User: What is the target?

Advisor: It is a transcriptional regulator from Verrucomicrobiota, possibly just one domain. The site combines a helical surface with a strand near the C-terminus.

User: Here is the target: MALTRDYKETVVARIQRDPKFARLFYAGAIEMLLEGDTAGGLSRLRDLVHAEITFKELARQTGLGEKTLHRMLHRKGNPTARNLGLIVKRIGEDLGITPRVEVGAAR

And the starting nanobody: QVQLQESGGGLVQAGGSLRLSCAASGSLSRFNMLDWDRQAPGKQRELVATITSGGMTAYADSVKGRFTISRDNAKNTVYLQMNSLKPEDTAVYYCNAYRVYADGGSEDYWGQGTQVTVSS

The predicted pose of the binder on its target:
Amino acid sequence: MALTRDYKETVVARIQRDPKFARLFYAGAIEMLLEGDTAGGLSRLRDLVHAEITFKELARQTGLGEKTLHRMLHRKGNPTARNLGLIVKRIGEDLGITPRVEVGAAR
Amino acid sequence: QVQLQESGGGLVQAGGSLRLSCAASGSLSRFNMLDWDRQAPGKQRELVATITSGGMTAYADSVKGRFTISRDNAKNTVYLQMNSLKPEDTAVYYCNAYRVYADGGSEDYWGQGTQVTVSS
């Protein structure tokens, strides 16, 4: 399957149409954060919020301002650990999954 | 192109365990994500567990803490260890392999399924 010459699909559109891609993208965000790629991880979380929740709804659920949430998830954002954890959890709930982390030897 | 074959299903008493296997006809390492899904009679197919190429796993809330997905790339096999089985786990379990391309395309392969029946 290939892109048509008529349009380029955005990441947000891919997340919305393909639940498997959405889950992979979410896992990638967490993996990036755990590896220290904060900019990449936050950017992915921003796209997931756009696609699956909306910033308006996330603001309503968290009590945080919509513009504040945009700043938190900008590639140079610096959310608190509390807010980052809440956002990651809320996205997982929307996707119907819970990530599991095991600590072990490098593979 | 890639064929997936599930095995290990069967009849088991509530509280018991089963290990499902999914053998692939080619390398599993080329896929971005491997899943186990299930479908009970009259219900929609639902995700059970997923494992990414990076090794991250995730689970549906209904099976969290009871099921474990793993893979063995040398054997091109994905496993689902199912512990503390309940009658509501009764379903056909399907293996799925997913590969995504930068151009927006994807490949999505499914096995034929294996029946798991949990009696009370």

Advisor: Numbering is sequential along each chain, with no antibody scheme. All structures and outcomes here are computed, not measured. Each variant's substitutions are made in the template, the best binder so far.

User: Is binding preserved, improved or reduced by M56V?

Advisor: Preserved, the prediction says. In CDR2, methionine rests against target A27, I30 and E31. The shorter valine misses I30 but keeps the other two, apparently enough. The template stays.

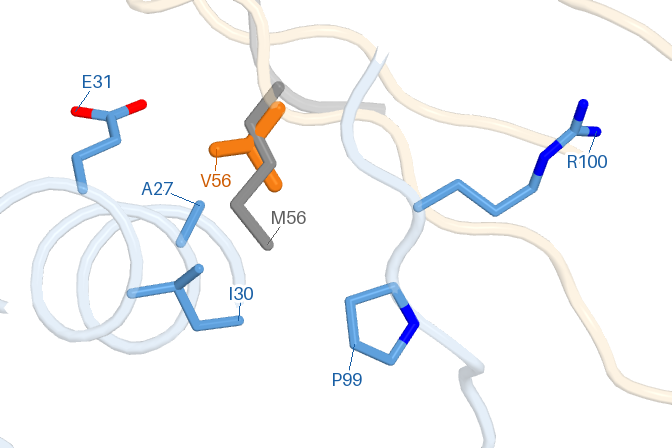
M56V beside target A27, I30 and E31, with the old side chain gray, the new one orange and target residues blue. Throughout, dashed lines are the polar contacts of just the one model drawn; the text goes by what most predictions agree on, which may be fewer bonds.

User: True or false: T52S, Y59L, Y98E and Y101A together strengthen binding.

Advisor: False; predicted binding gets much weaker, with no reliable pose. In the template, binder T52 hydrogen-bonds to target E31, Y59 pairs with the target strand, and Y101's backbone bonds to target R14. Binder Y98, in CDR3, bonds to target D18 and lies against K20 and F21. Glutamate there might repel D18, but no substitution is isolated.

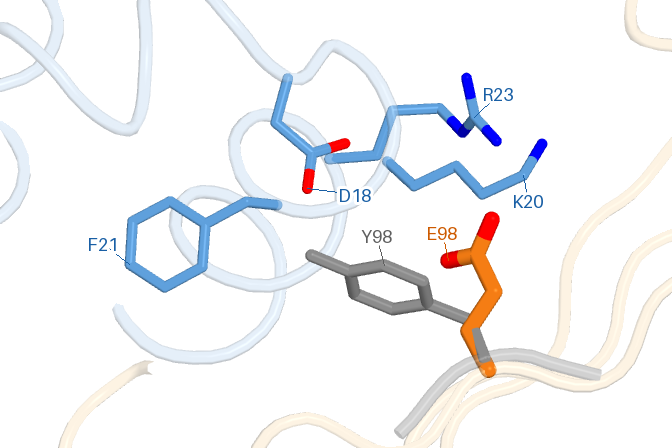
Y98E laid onto the template's pose, near target D18, K20 and F21.

User: What would you anticipate from A58H with Y98M?

Advisor: A steep predicted decline, with the binder's placement uncertain. Histidine puts a polar ring where CDR2's alanine touches target I97, and methionine lacks the hydroxyl that tyrosine offers target D18. Either could be responsible.

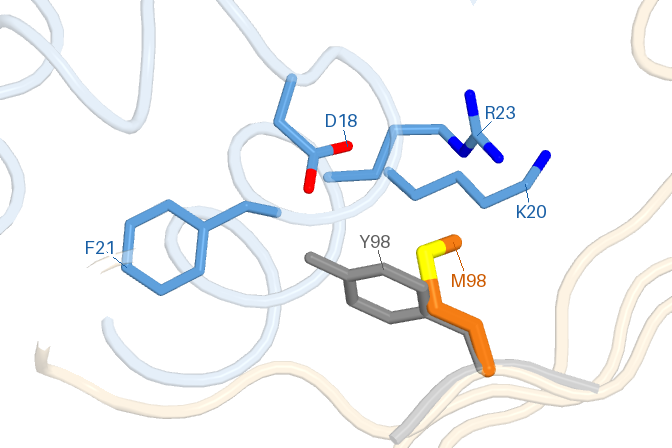
Y98M laid onto the template's pose, near target D18, K20 and F21.

User: Do G104R and S106Y reduce affinity?

Advisor: Yes, predicted affinity falls sharply, and no convincing pose emerges. In CDR3, the glycine's backbone bonds to target R17, while the serine grazes target D18. Added bulk may crowd the loop, and arginine may repel the target's arginines.

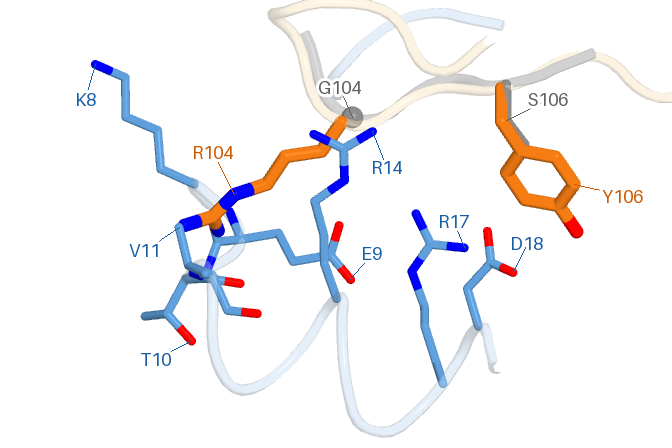
G104R and S106Y laid onto the template's pose, near target R14, R17 and D18.

User: Does the D35N, Y101V variant bind less or more avidly than the template?

Advisor: Much less avidly, by prediction, with no dependable pose. Binder D35 forms salt bridges with target K20 and R23, which neutral asparagine cannot. That is a plausible cause, though valine might also disturb the backbone bond to target R14.

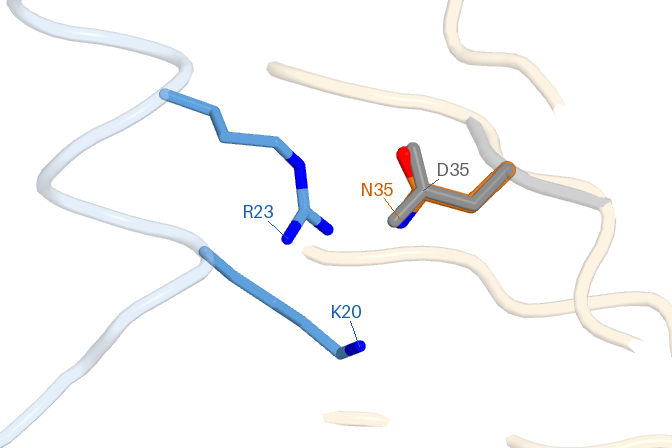
D35N laid onto the template's pose, near target K20 and R23.

User: Is binding preserved, improved or reduced by A58L?

Advisor: Improved, in the prediction. Alanine touches only target I97, whereas leucine also reaches R23, Y26 and P99. It seems to fill a largely nonpolar hollow between helix and strand. A58L joins the template.

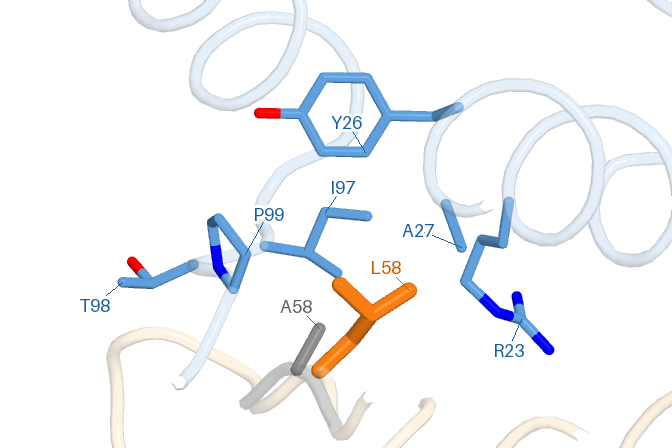
A58L among target R23, Y26, I97 and P99.

User: True or false: Y98K with Y101F strengthens binding.

Advisor: False; predicted binding is far weaker. Lysine only brushes target D18 and K20, losing tyrosine's hydrogen bond and its contact with F21. Binder F101 has no stable hold on the target, although binder V100 gains target L24. Lysine may sit poorly beside target K20, but the two substitutions cannot be separated here.

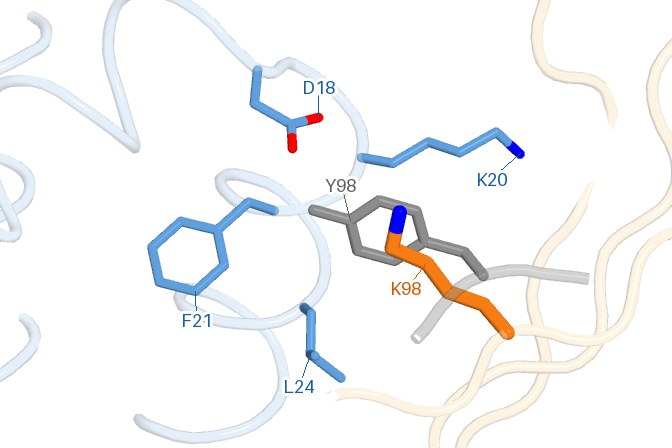
Y98K near target D18, K20, F21 and L24.

User: What would you expect from N32W, T57Y, Y98R and Y101W?

Advisor: A large predicted decline, without a trustworthy pose. Bulky rings replace binder N32, against target L24, and T57, whose backbone pairs with target R100. Both CDR3 tyrosines that contact the target also go. Crowding or lost contacts could explain it.

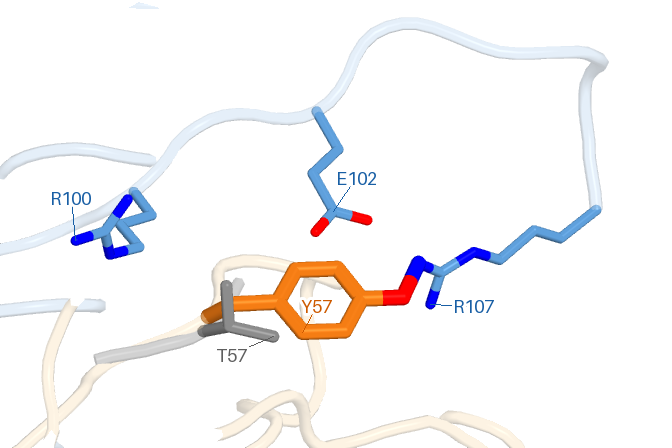
T57Y near target R100, E102 and R107.

User: Does M33L reduce affinity?

Advisor: No, predicted affinity seems steady. In CDR1, leucine keeps methionine's contacts with target K20 and L24 and gives up R23, suggesting that this last contact is dispensable. The template keeps methionine.

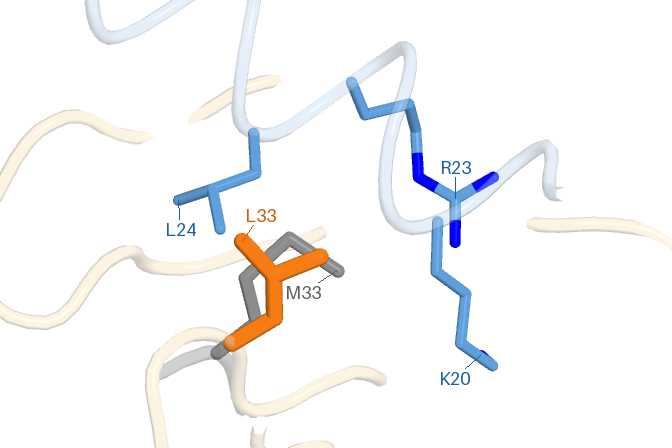
M33L beside target K20, R23 and L24.

User: Does the T50V, Y59D, Y98R, Y101R variant bind less or more avidly?

Advisor: Far less avidly, the prediction says, and its position is unresolved. Valine cannot make binder T50's hydrogen bond to target R23, and aspartate lacks the ring that Y59 lays against target R100. Two arginines also enter CDR3 near positive target residues. The blame cannot be apportioned.

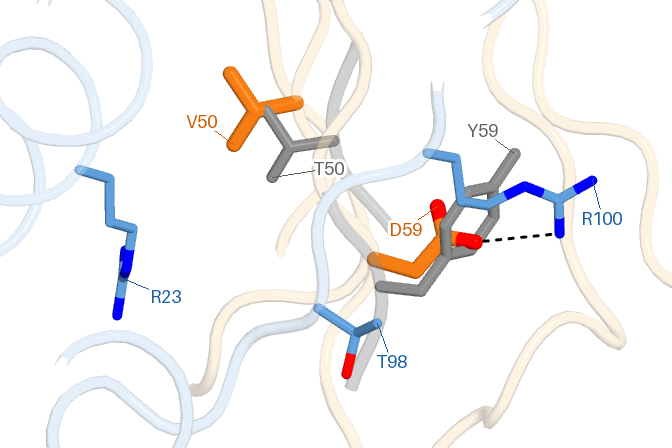
Y59D and T50V laid onto the template's pose, near target R23, T98 and R100.

User: Is binding preserved, improved or reduced by G55L with M56V?

Advisor: Improved, as modelled. Glycine hardly meets target E31, but leucine's backbone bonds to it and pairs with target E102's backbone, extending the strand pairing. Valine touches target A27, I30 and E31 and adds a backbone bond to E31. Since M56V alone changed little, G55L probably drives the gain, perhaps with valine's help. Both enter the template.

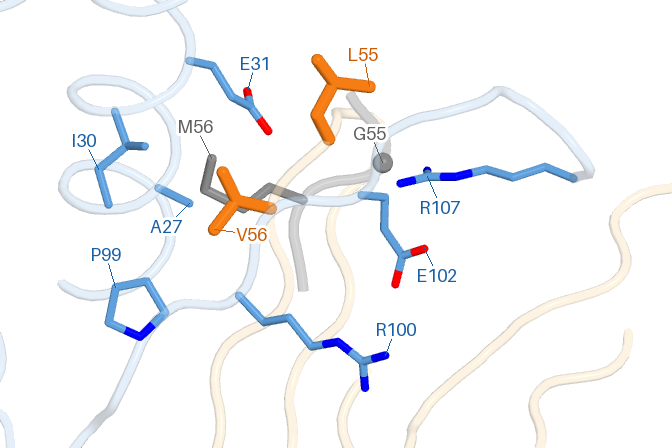
G55L and M56V near target A27, I30, E31 and E102.

User: True or false: G105S strengthens binding.

Advisor: False; predicted binding is essentially unchanged. Glycine's backbone bonds to target R14, while serine only skims it, so this CDR3 bond seems to contribute little. The template stays.

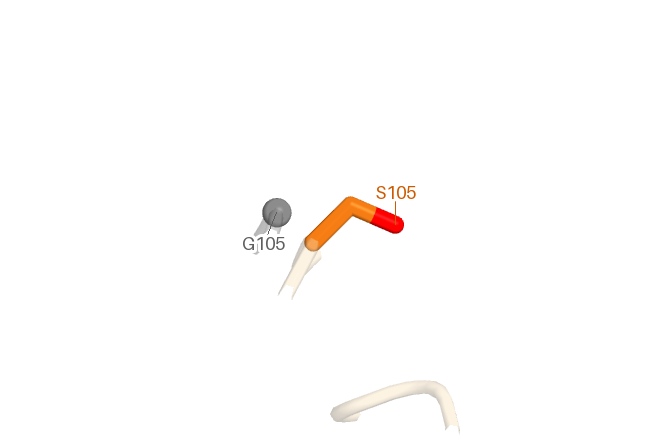
G105S, with no target residue close enough to be drawn.

User: What would you anticipate from D35S with L55Y?

Advisor: A severe predicted decline, with no credible pose. Serine removes the charge facing target K20 and R23, and tyrosine might upset the backbone bonds to target E31 and E102. Both variants lacking binder D35 fare badly, which points toward the charge without proving it.

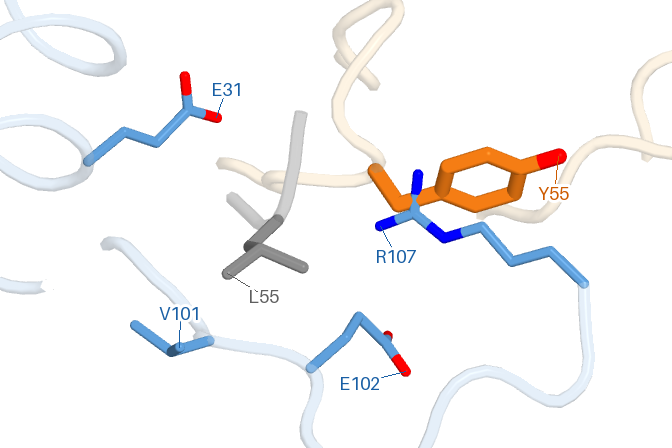
L55Y laid onto the template's pose, near target E31, V101 and E102.

User: Do T52E and Y101F reduce affinity?

Advisor: Yes, predicted affinity decreases. Threonine hydrogen-bonds to target E31; glutamate instead touches target A27 and puts a negative charge near E31. Binder F101 keeps the backbone bond to target R14, so repulsion is the likelier cause.

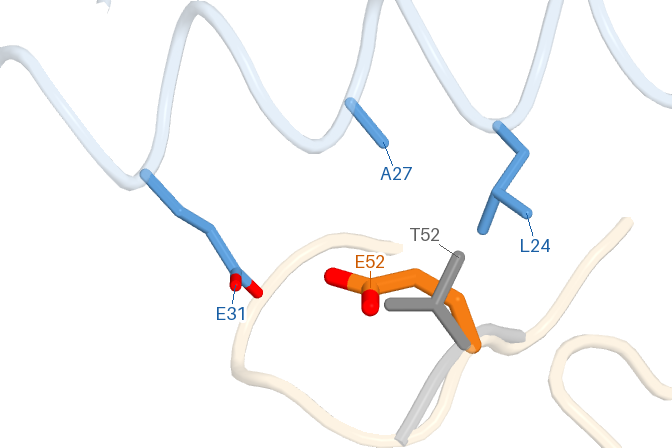
T52E near target L24, A27 and E31.

User: Does the V56R variant bind less or more avidly?

Advisor: Much less avidly, by prediction. Arginine touches target E31 but loses valine's backbone bond to it and the contacts with A27 and I30. The binder shifts, breaking its D35 salt bridge to target K20 and both of its L55 backbone bonds. This patch takes methionine or valine but seems unsuited to a long, charged side chain.

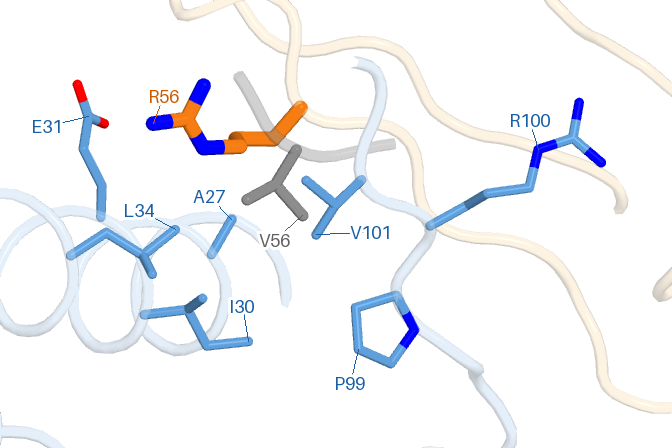
V56R near target A27, I30 and E31.

User: Is binding preserved, improved or reduced by T57S, V100A, A102W and G105S?

Advisor: Improved, in the prediction. Binder S57 keeps the backbone pairing with target R100 but drops threonine's additional bond. Binder A100 still touches target F21, W102 merely grazes target R14, and S105's backbone bonds to R14. Elsewhere, binder D37 gains a salt bridge with target K20 and Y98 gains contact with target F21, while D35 loses target R23. The interface may settle differently, but no single substitution earns the credit. All four are carried forward.

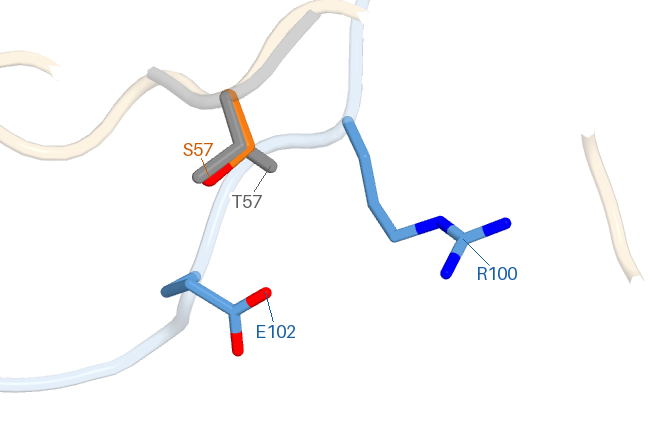
T57S near target R100 and E102.

User: True or false: G54D with L58M strengthens binding.

Advisor: False; predicted binding drops greatly, leaving the pose in doubt. Aspartate replaces a glycine at the edge of target E31, risking repulsion or loop strain. Methionine may fit less well than leucine among target R23, Y26, I97 and P99. Either could matter.

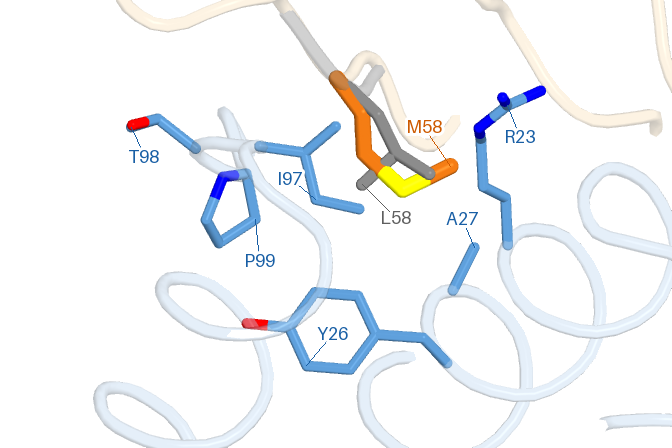
L58M laid onto the template's pose, among target R23, Y26, I97 and P99.

User: What would you expect from L55Q?

Advisor: Essentially no predicted change. Glutamine keeps both backbone bonds, to target E31 and E102, suggesting that this position works mainly through its backbone. Binder D37's salt bridge to target K20 disappears at no evident cost. Leucine stays.

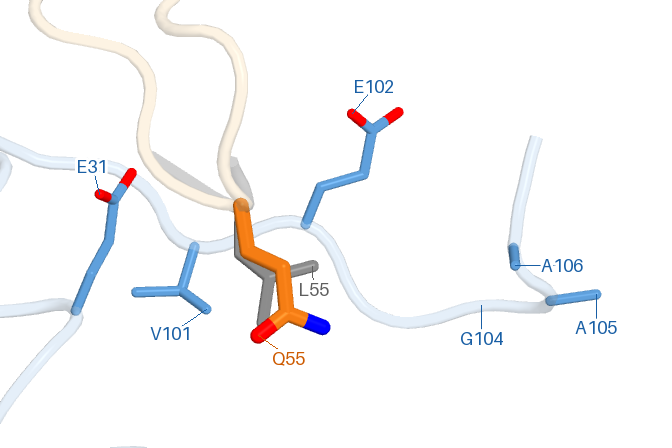
L55Q near target E31, V101 and E102.

User: Does W102F reduce affinity?

Advisor: No, predicted affinity holds steady. Either ring makes only glancing contact with target R14, which may explain the indifference. Tryptophan stays.

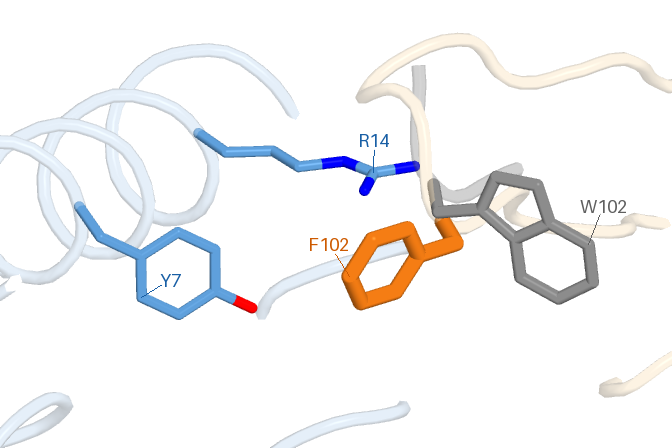
W102F near target Y7 and R14.

User: Which design comes out best overall?

Advisor: The one carrying G55L, M56V, T57S, A58L, V100A, A102W and G105S. It is predicted to bind far better than the start, with a confidently modelled interface.

Its sequence is: QVQLQESGGGLVQAGGSLRLSCAASGSLSRFNMLDWDRQAPGKQRELVATITSGLVSLYADSVKGRFTISRDNAKNTVYLQMNSLKPEDTAVYYCNAYRAYWDGSSEDYWGQGTQVTVSS

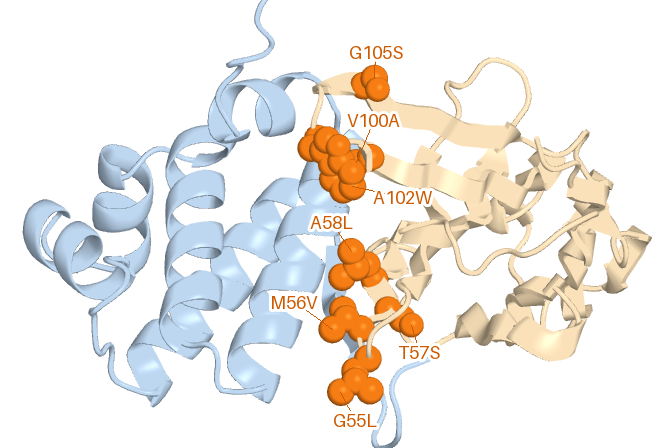
The final complex, target pale blue and binder pale orange, with side chains that differ from the start as orange spheres.

User: What does this target want from a binder?

Advisor: The predictions favor a CDR2 whose backbone, at binder positions 55, 57 and 59, pairs with target E102, R100 and T98. Leucine or glutamine serves at 55. Nonpolar packing supports that pairing: leucine at binder 58 fills the hollow by target Y26, I97 and P99, and valine at 56 covers target A27 and I30.

Along the helices, they favor keeping binder T52 as a hydrogen-bond partner for target E31, D35 opposite target K20, and Y98 against target D18 and F21, although none of these was changed alone. Binder positions 33, 102 and 105 tolerate conservative substitutions.

They argue against arginine at binder 56 and, more tentatively, against acidic residues near target E31 or bulky, positive additions to CDR3 near target R14, R17 and K20.